# Designing a minibinder against a Magnetococcales receiver protein

This site poses a problem of mixed chemistry: a binder must cover exposed aromatic and aliphatic side chains while accommodating the charged and polar groups among them. The target is a response regulator receiver protein from Magnetococcales, possibly a single domain of it. All structures and binding effects described here are computed predictions, not measurements.

Target sequence: MATVLIIDDDMAVRELLRQILEDDGHDVTEASDGLEGVRSYQERQTDIIITDMLMPEKDGVEVIMELREFAPTARIIAISGGGRGLDAHFNLRVAEDFGAITTLAKPFTRNEVLAAVQSLLEIV

Starting 93-residue binder: MEKPKTLEEALELLKYIDENNIPPRQVALYFYWAYMKIAEKVDDEELLEDLQINHLFFAPRAKGKKAEGITEEEARKRFNKIVEKLKKYIAAQ

In silico complex, binder last:
Amino acid sequence: MATVLIIDDDMAVRELLRQILEDDGHDVTEASDGLEGVRSYQERQTDIIITDMLMPEKDGVEVIMELREFAPTARIIAISGGGRGLDAHFNLRVAEDFGAITTLAKPFTRNEVLAAVQSLLEIV
Amino acid sequence: MEKPKTLEEALELLKYIDENNIPPRQVALYFYWAYMKIAEKVDDEELLEDLQINHLFFAPRAKGKKAEGITEEEARKRFNKIVEKLKKYIAAQ
């Protein structure tokens, strides 16, 4: 299937994503913050990166920007939650402007995660 | 510039974007940083919506209805409204 890096500071979200992806036969690597995520990708490039937008210190925009600079073909899914005062559609638009290929709103379903991953795998 | 830590720094960052000719990707990054700090500190849906609308006007790829239906004068008025609201929130801290 595919190798996937998950970057999210929320352990519950990482665990849920890992479970969904591993159950579908994907190989998963996790990072608990944006700095760890960028380093992990540099050490072992994965087929897909899933990054949260709202993270302390290094946020998803910074992650996307850095990945695009040294890995312009990286396949990035941005995840955004609707929080107080934060509009999921706005965050998704921002992620796309910085280079995310597709986006995924929180809360998400198993089928939405797998569809997003499959759509990126179909891009040659 | 650095990520803003206070509402005042977020306001200063917005003014910096507006008053300077900086690269489009940098504008988008700084605006997003200011937006995130304001959203963290303020519970005002109208203010946050106004910020989102103005972000679209300043974005590097502003196209479609926004470009056709939004004038520079409208964006300037909305920006001034944003600034005045932020000043009130800053003064209330």

In the starting model, binder helices 2 and 3 lie across target V61, M65, F90, V94 and F98, while a binder loop meets target D59 and E62. Each variant is built on and compared with the reference, the best design so far. Residues belong to the binder unless identified as the target's.

## Helices 2 and 3 around target F90

Y32→I/L56→H gives a predicted loss. Y32, on helix 2, rests against target V61, F90 and V94 and hydrogen-bonds to target N91, while L56, on helix 3, touches target R93. The variant cannot be placed reliably on the target. Isoleucine's lack of a ring and hydroxyl is a plausible cause, but either substitution could be responsible.

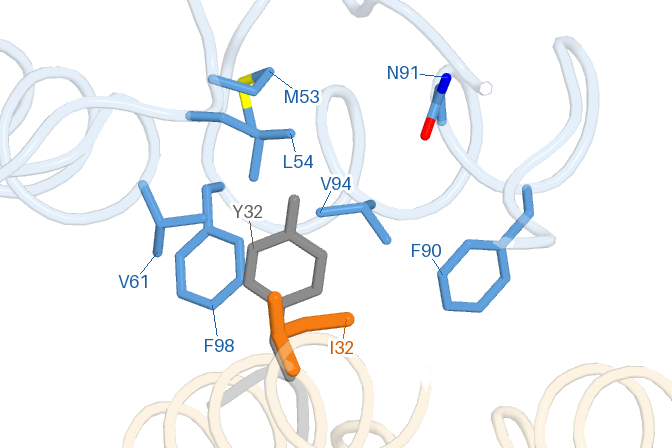
Y32→I near target V61, F90, N91 and V94, with the old side chain gray, the new one orange and target residues blue. Throughout, dashed lines are the polar contacts of just the one model drawn; the text goes by what most predictions agree on, which may be fewer bonds.

M36→H/R61→Y leaves predicted binding about level and is not kept. M36, on helix 2, only grazes target L54 and D59, whereas histidine contacts target L54 and hydrogen-bonds to target N91. The binder shifts: Y35 gains a hydrogen bond to target D87, and Y32 trades its bond to target N91 for one to the target M53 backbone. These exchanges may cancel. Position 61, on helix 3, makes no lasting contact in either form.

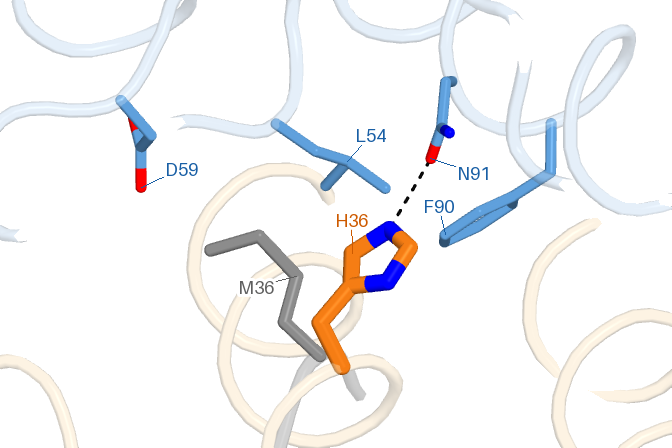
M36→H with target L54, D59, F90 and N91.

Q52→N brings a predicted loss. Q52, on helix 3, lies against target F90, and the variant has no dependable binding geometry. Asparagine keeps the amide but is a methylene shorter, suggesting that reach matters here.

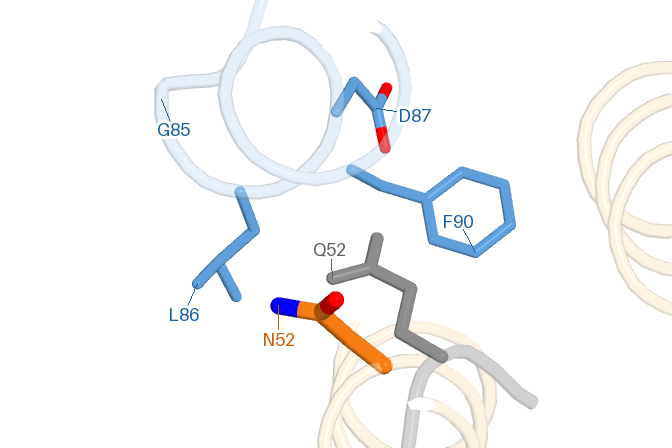
Q52→N with target G85, L86, D87 and F90.

## The N-terminal loop

For K3→Q, the prediction is a loss. K3 forms salt bridges with target D59 and E62 and a hydrogen bond to the target E57 backbone. With glutamine, the binder's placement becomes uncertain, probably because a neutral amide cannot replace a positive charge beside these carboxylates.

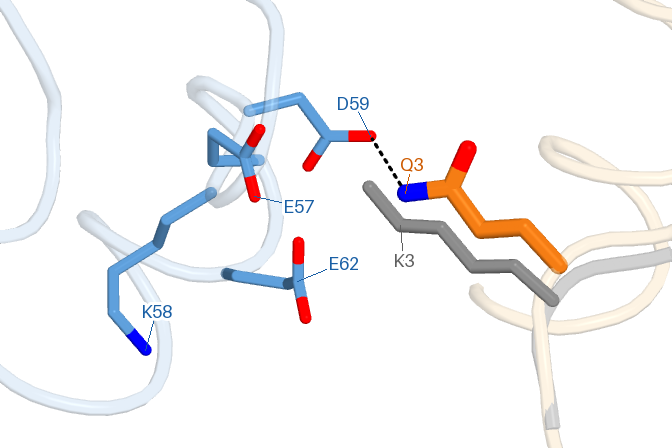
K3→Q with target E57, K58, D59 and E62.

## Along the target helix from F90 to F98

H55→Y produces a large predicted gain and becomes the reference. On helix 3, histidine contacts target F90 and V94. Tyrosine keeps those contacts and extends to target D97, touching it and forming a hydrogen bond. It appears to suit this boundary by covering nonpolar surface with its ring while offering a hydroxyl to the acid. Elsewhere, K3 settles against target E62 and L29 leaves target V61.

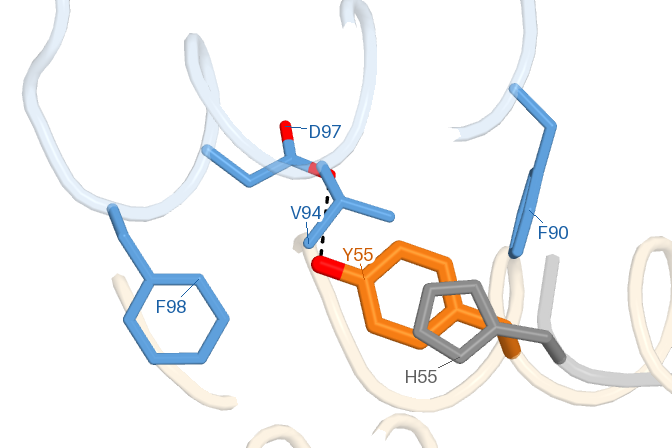
H55→Y with target F90, V94, D97 and F98.

A large predicted loss follows R25→S/K63→E. R25, on helix 2, lies against target F98, which serine scarcely reaches. K63, on helix 3, forms a salt bridge with target D97, whereas glutamate carries the same charge as that partner and holds no contact. R61 also approaches the like-charged target R93, and Y32 no longer packs against target N91. Both substitutions may contribute.

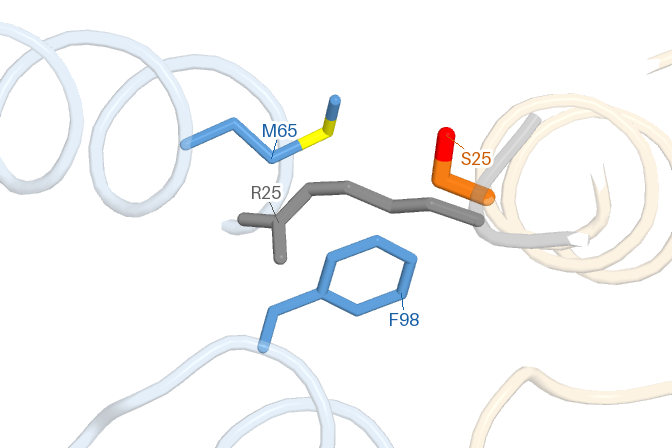
R25→S with target M65 and F98.

Y55→F causes a large predicted loss. Phenylalanine retains the ring that meets target F90 and V94 but cannot hydrogen-bond to target D97, and no reliable complex emerges. Since only the hydroxyl is removed, it likely accounts for much of tyrosine's advantage.

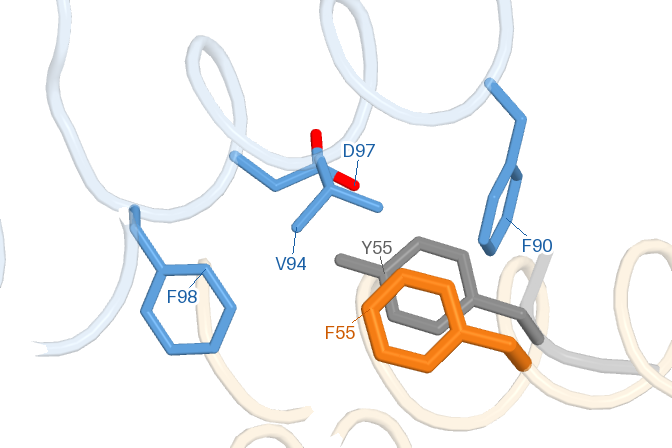
Y55→F with target F90, V94, D97 and F98.

With Y32→L/E40→Y, the predicted loss is large. Leucine cannot reproduce the Y32 hydrogen bond to target N91, and E40, which only brushes target R84 from helix 2, becomes bulkier. The new contacts are too uncertain to read. Y32 has the more extensive role, making its removal the likelier cause.

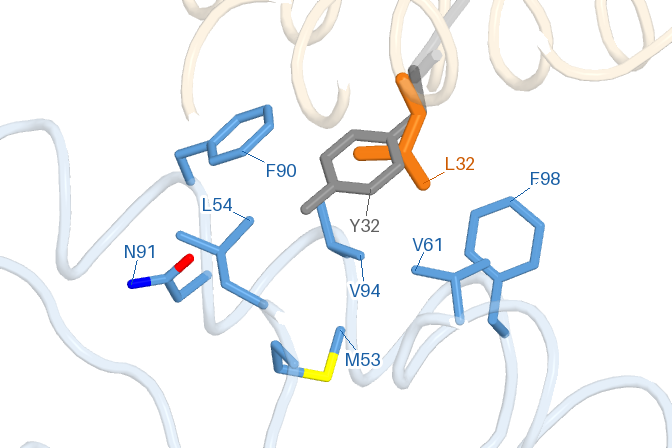
Y32→L with target residues including V61, F90, N91 and V94.

Y32→S/K63→Y also gives a large predicted loss. Serine keeps a hydroxyl but is probably too short to fill the space among target V61, F90 and V94, while tyrosine at 63 cannot form the salt bridge to target D97. The binding mode is unresolved, and the effects cannot be separated.

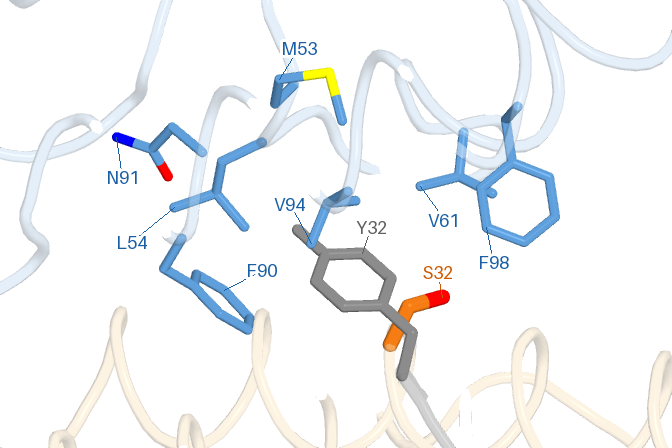
Y32→S with target residues including V61, F90, N91 and V94.

K63→P results in a predicted loss. The salt bridge to target D97 disappears and Y55 stops packing against that residue. A new salt bridge between E68 and target R93 apparently fails to compensate. This supports a role for lysine's charge, although proline may also distort helix 3.

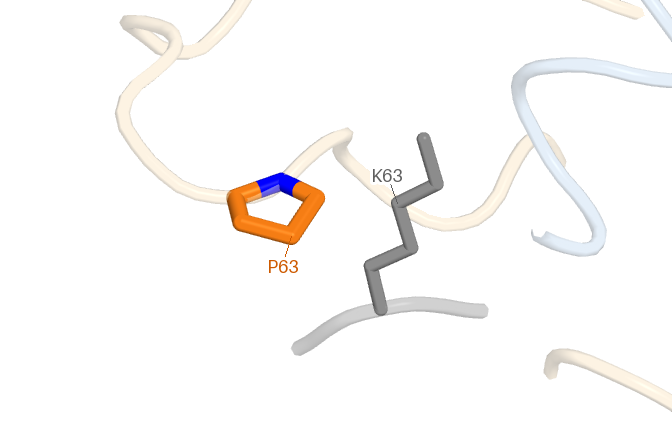
K63→P, with the old binder overlaid on the new pose and no target residue near enough to draw.

## Helix 2 and the surface it covers

Y35→F leads to a large predicted loss. Both rings contact target L86 and F90, so the local contacts do not explain it. Nearby, M36 gains contact with target R84 and L86, and A39 with target R84, while Y32 loses target F90 and N91, hydrogen bond included. The Y35 hydroxyl may help set how helix 2 sits.

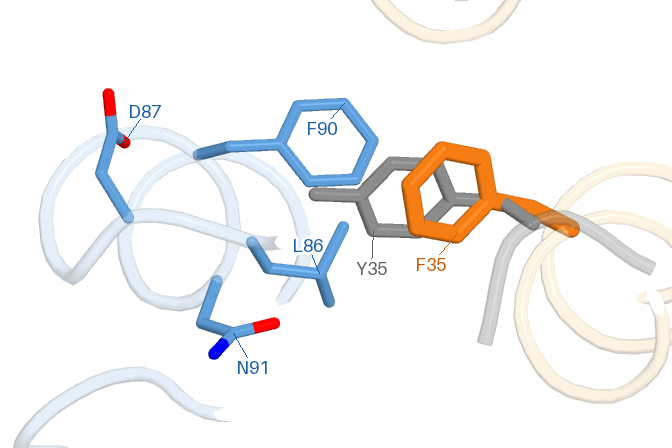
Y35→F with target L86, D87, F90 and N91.

The predicted effect of L29→I is a loss. Isoleucine keeps leucine's contacts with target M65 and F98 and adds target V61, so no missing contact accounts for it. Its β-branched shape may fit the helix less well.

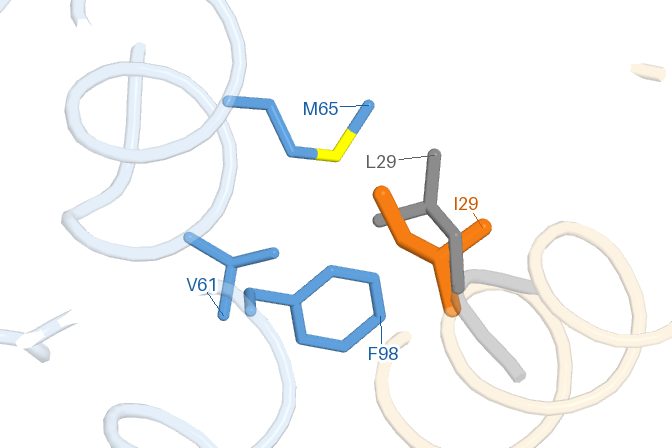
L29→I with target V61, M65 and F98.

A39→I/E40→D yields a predicted loss. Position 39 exchanges packing against target L86 for a backbone hydrogen bond to target R84, and the shorter acid at 40 loses its faint contact with that arginine. M36 gains target L54 and K63 bonds to the target D97 backbone, but R25 leaves target F98. Added bulk at 39 may displace the helix, though this variant does not isolate it.

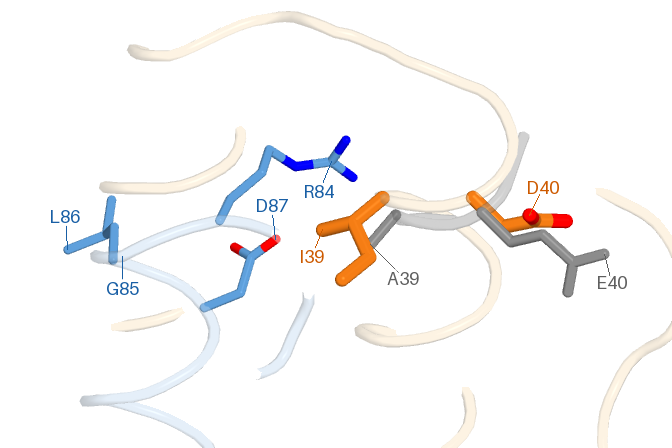
A39→I/E40→D with target R84, G85, L86 and D87.

## The edges of the hydrophobic patch

L56→F/A59→E incurs a large predicted loss. On helix 3, L56 rests against target R93 and A59 is just within reach of target D97. The variant has no trustworthy placement, but crowding by phenylalanine and repulsion between glutamate and target D97 are both plausible.

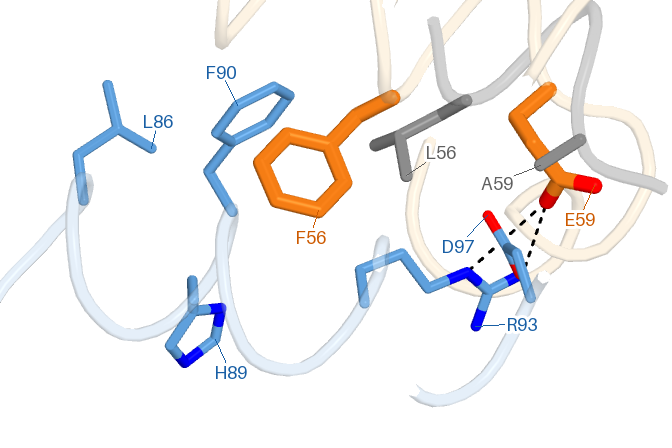
L56→F/A59→E with target L86, H89, F90, R93 and D97.

A10→V/M36→R gives a large predicted gain, and both substitutions enter the reference. Methionine simply touches target D59, whereas arginine forms a salt bridge with it and lies along target L54. Y35 also gains a hydrogen bond to the target D87 backbone, and Y55 reaches target F98. Arginine's long stem and charged tip offer the likeliest explanation. Position 10, on helix 1, has no persistent target contact before or after, but an indirect contribution remains possible.

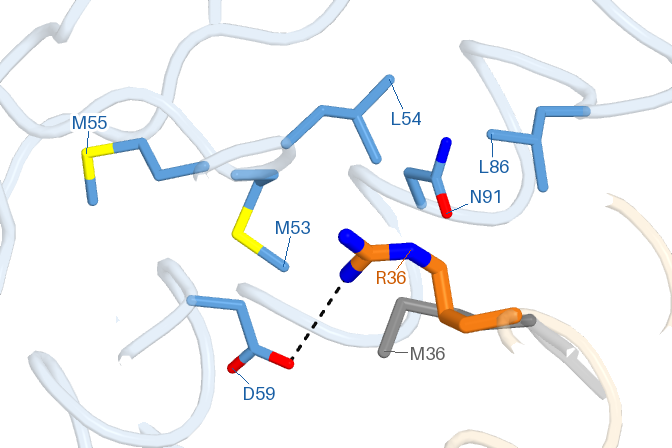
M36→R with target residues including L54, D59 and N91.

R25→L/Y35→E shows a large predicted loss. Leucine preserves contact with target F98. Glutamate still touches target L86 but loses target F90 and the bond to the target D87 backbone. Packing of Y32 against target N91 and A39 against target L86 also lapses, pointing tentatively to position 35.

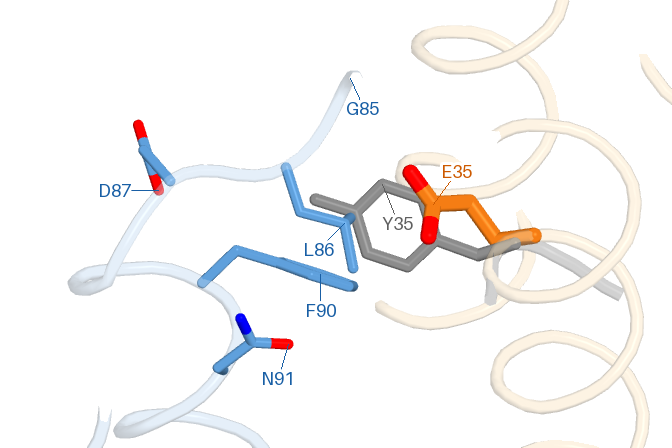
Y35→E with target G85, L86, D87, F90 and N91.

A predicted loss accompanies R25→E/L56→I. Glutamate still meets target F98, but isoleucine gives up leucine's contact with target F90 and only skims target R93. The K63 salt bridge to target D97 also breaks. Poorer packing and extra negative charge near an acidic surface could each play a part.

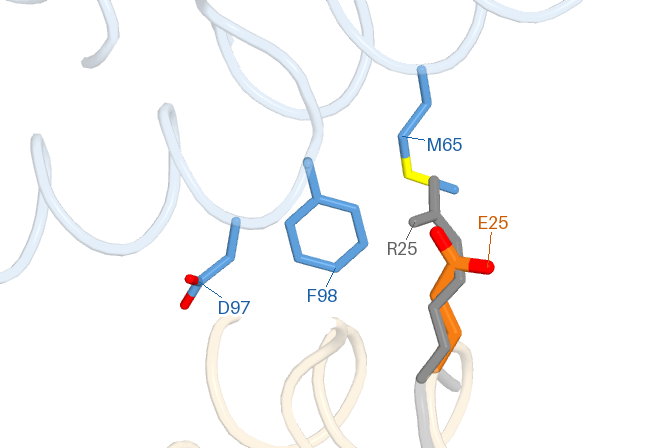
R25→E with target M65, D97 and F98.

## The whole interface

The best design carries A10→V/M36→R/H55→Y, with a large predicted gain over the start and a confidently modelled interface.

Final sequence: MEKPKTLEEVLELLKYIDENNIPPRQVALYFYWAYRKIAEKVDDEELLEDLQINYLFFAPRAKGKKAEGITEEEARKRFNKIVEKLKKYIAAQ

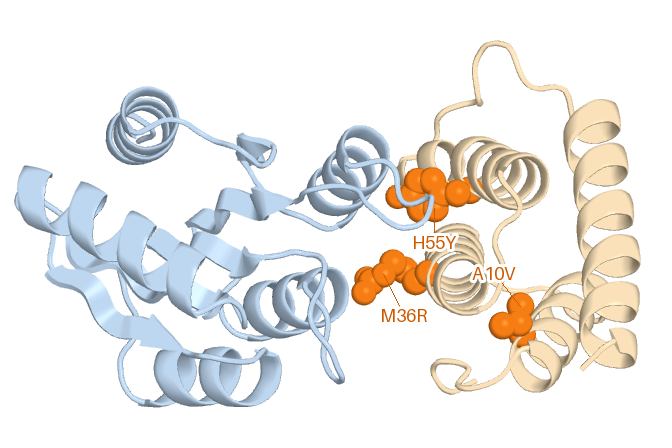
The final complex, with the target pale blue, the binder pale orange and side chains that differ from the start as orange spheres.

The predictions favor tyrosines at 32, 35 and 55, whose rings cover the surface around target F90 while they hydrogen-bond to target N91, the D87 backbone and D97, respectively. Single substitutions support the hydroxyls at 35 and 55; the evidence for Y32 comes from paired changes. Around this center, the models prefer long, positive side chains: K3 facing target D59 and E62, R36 facing target D59, and K63 facing target D97.

They also favor keeping R25 and L29 against target F98, a small A39 against target L86, and Q52 and L56 against target F90. Changes to avoid, on these predictions, include removing the tyrosine hydroxyls, shortening Q52, and neutralizing or reversing the positive charges at the interface. Even an apparently conservative change, such as isoleucine for L29, can cost predicted binding.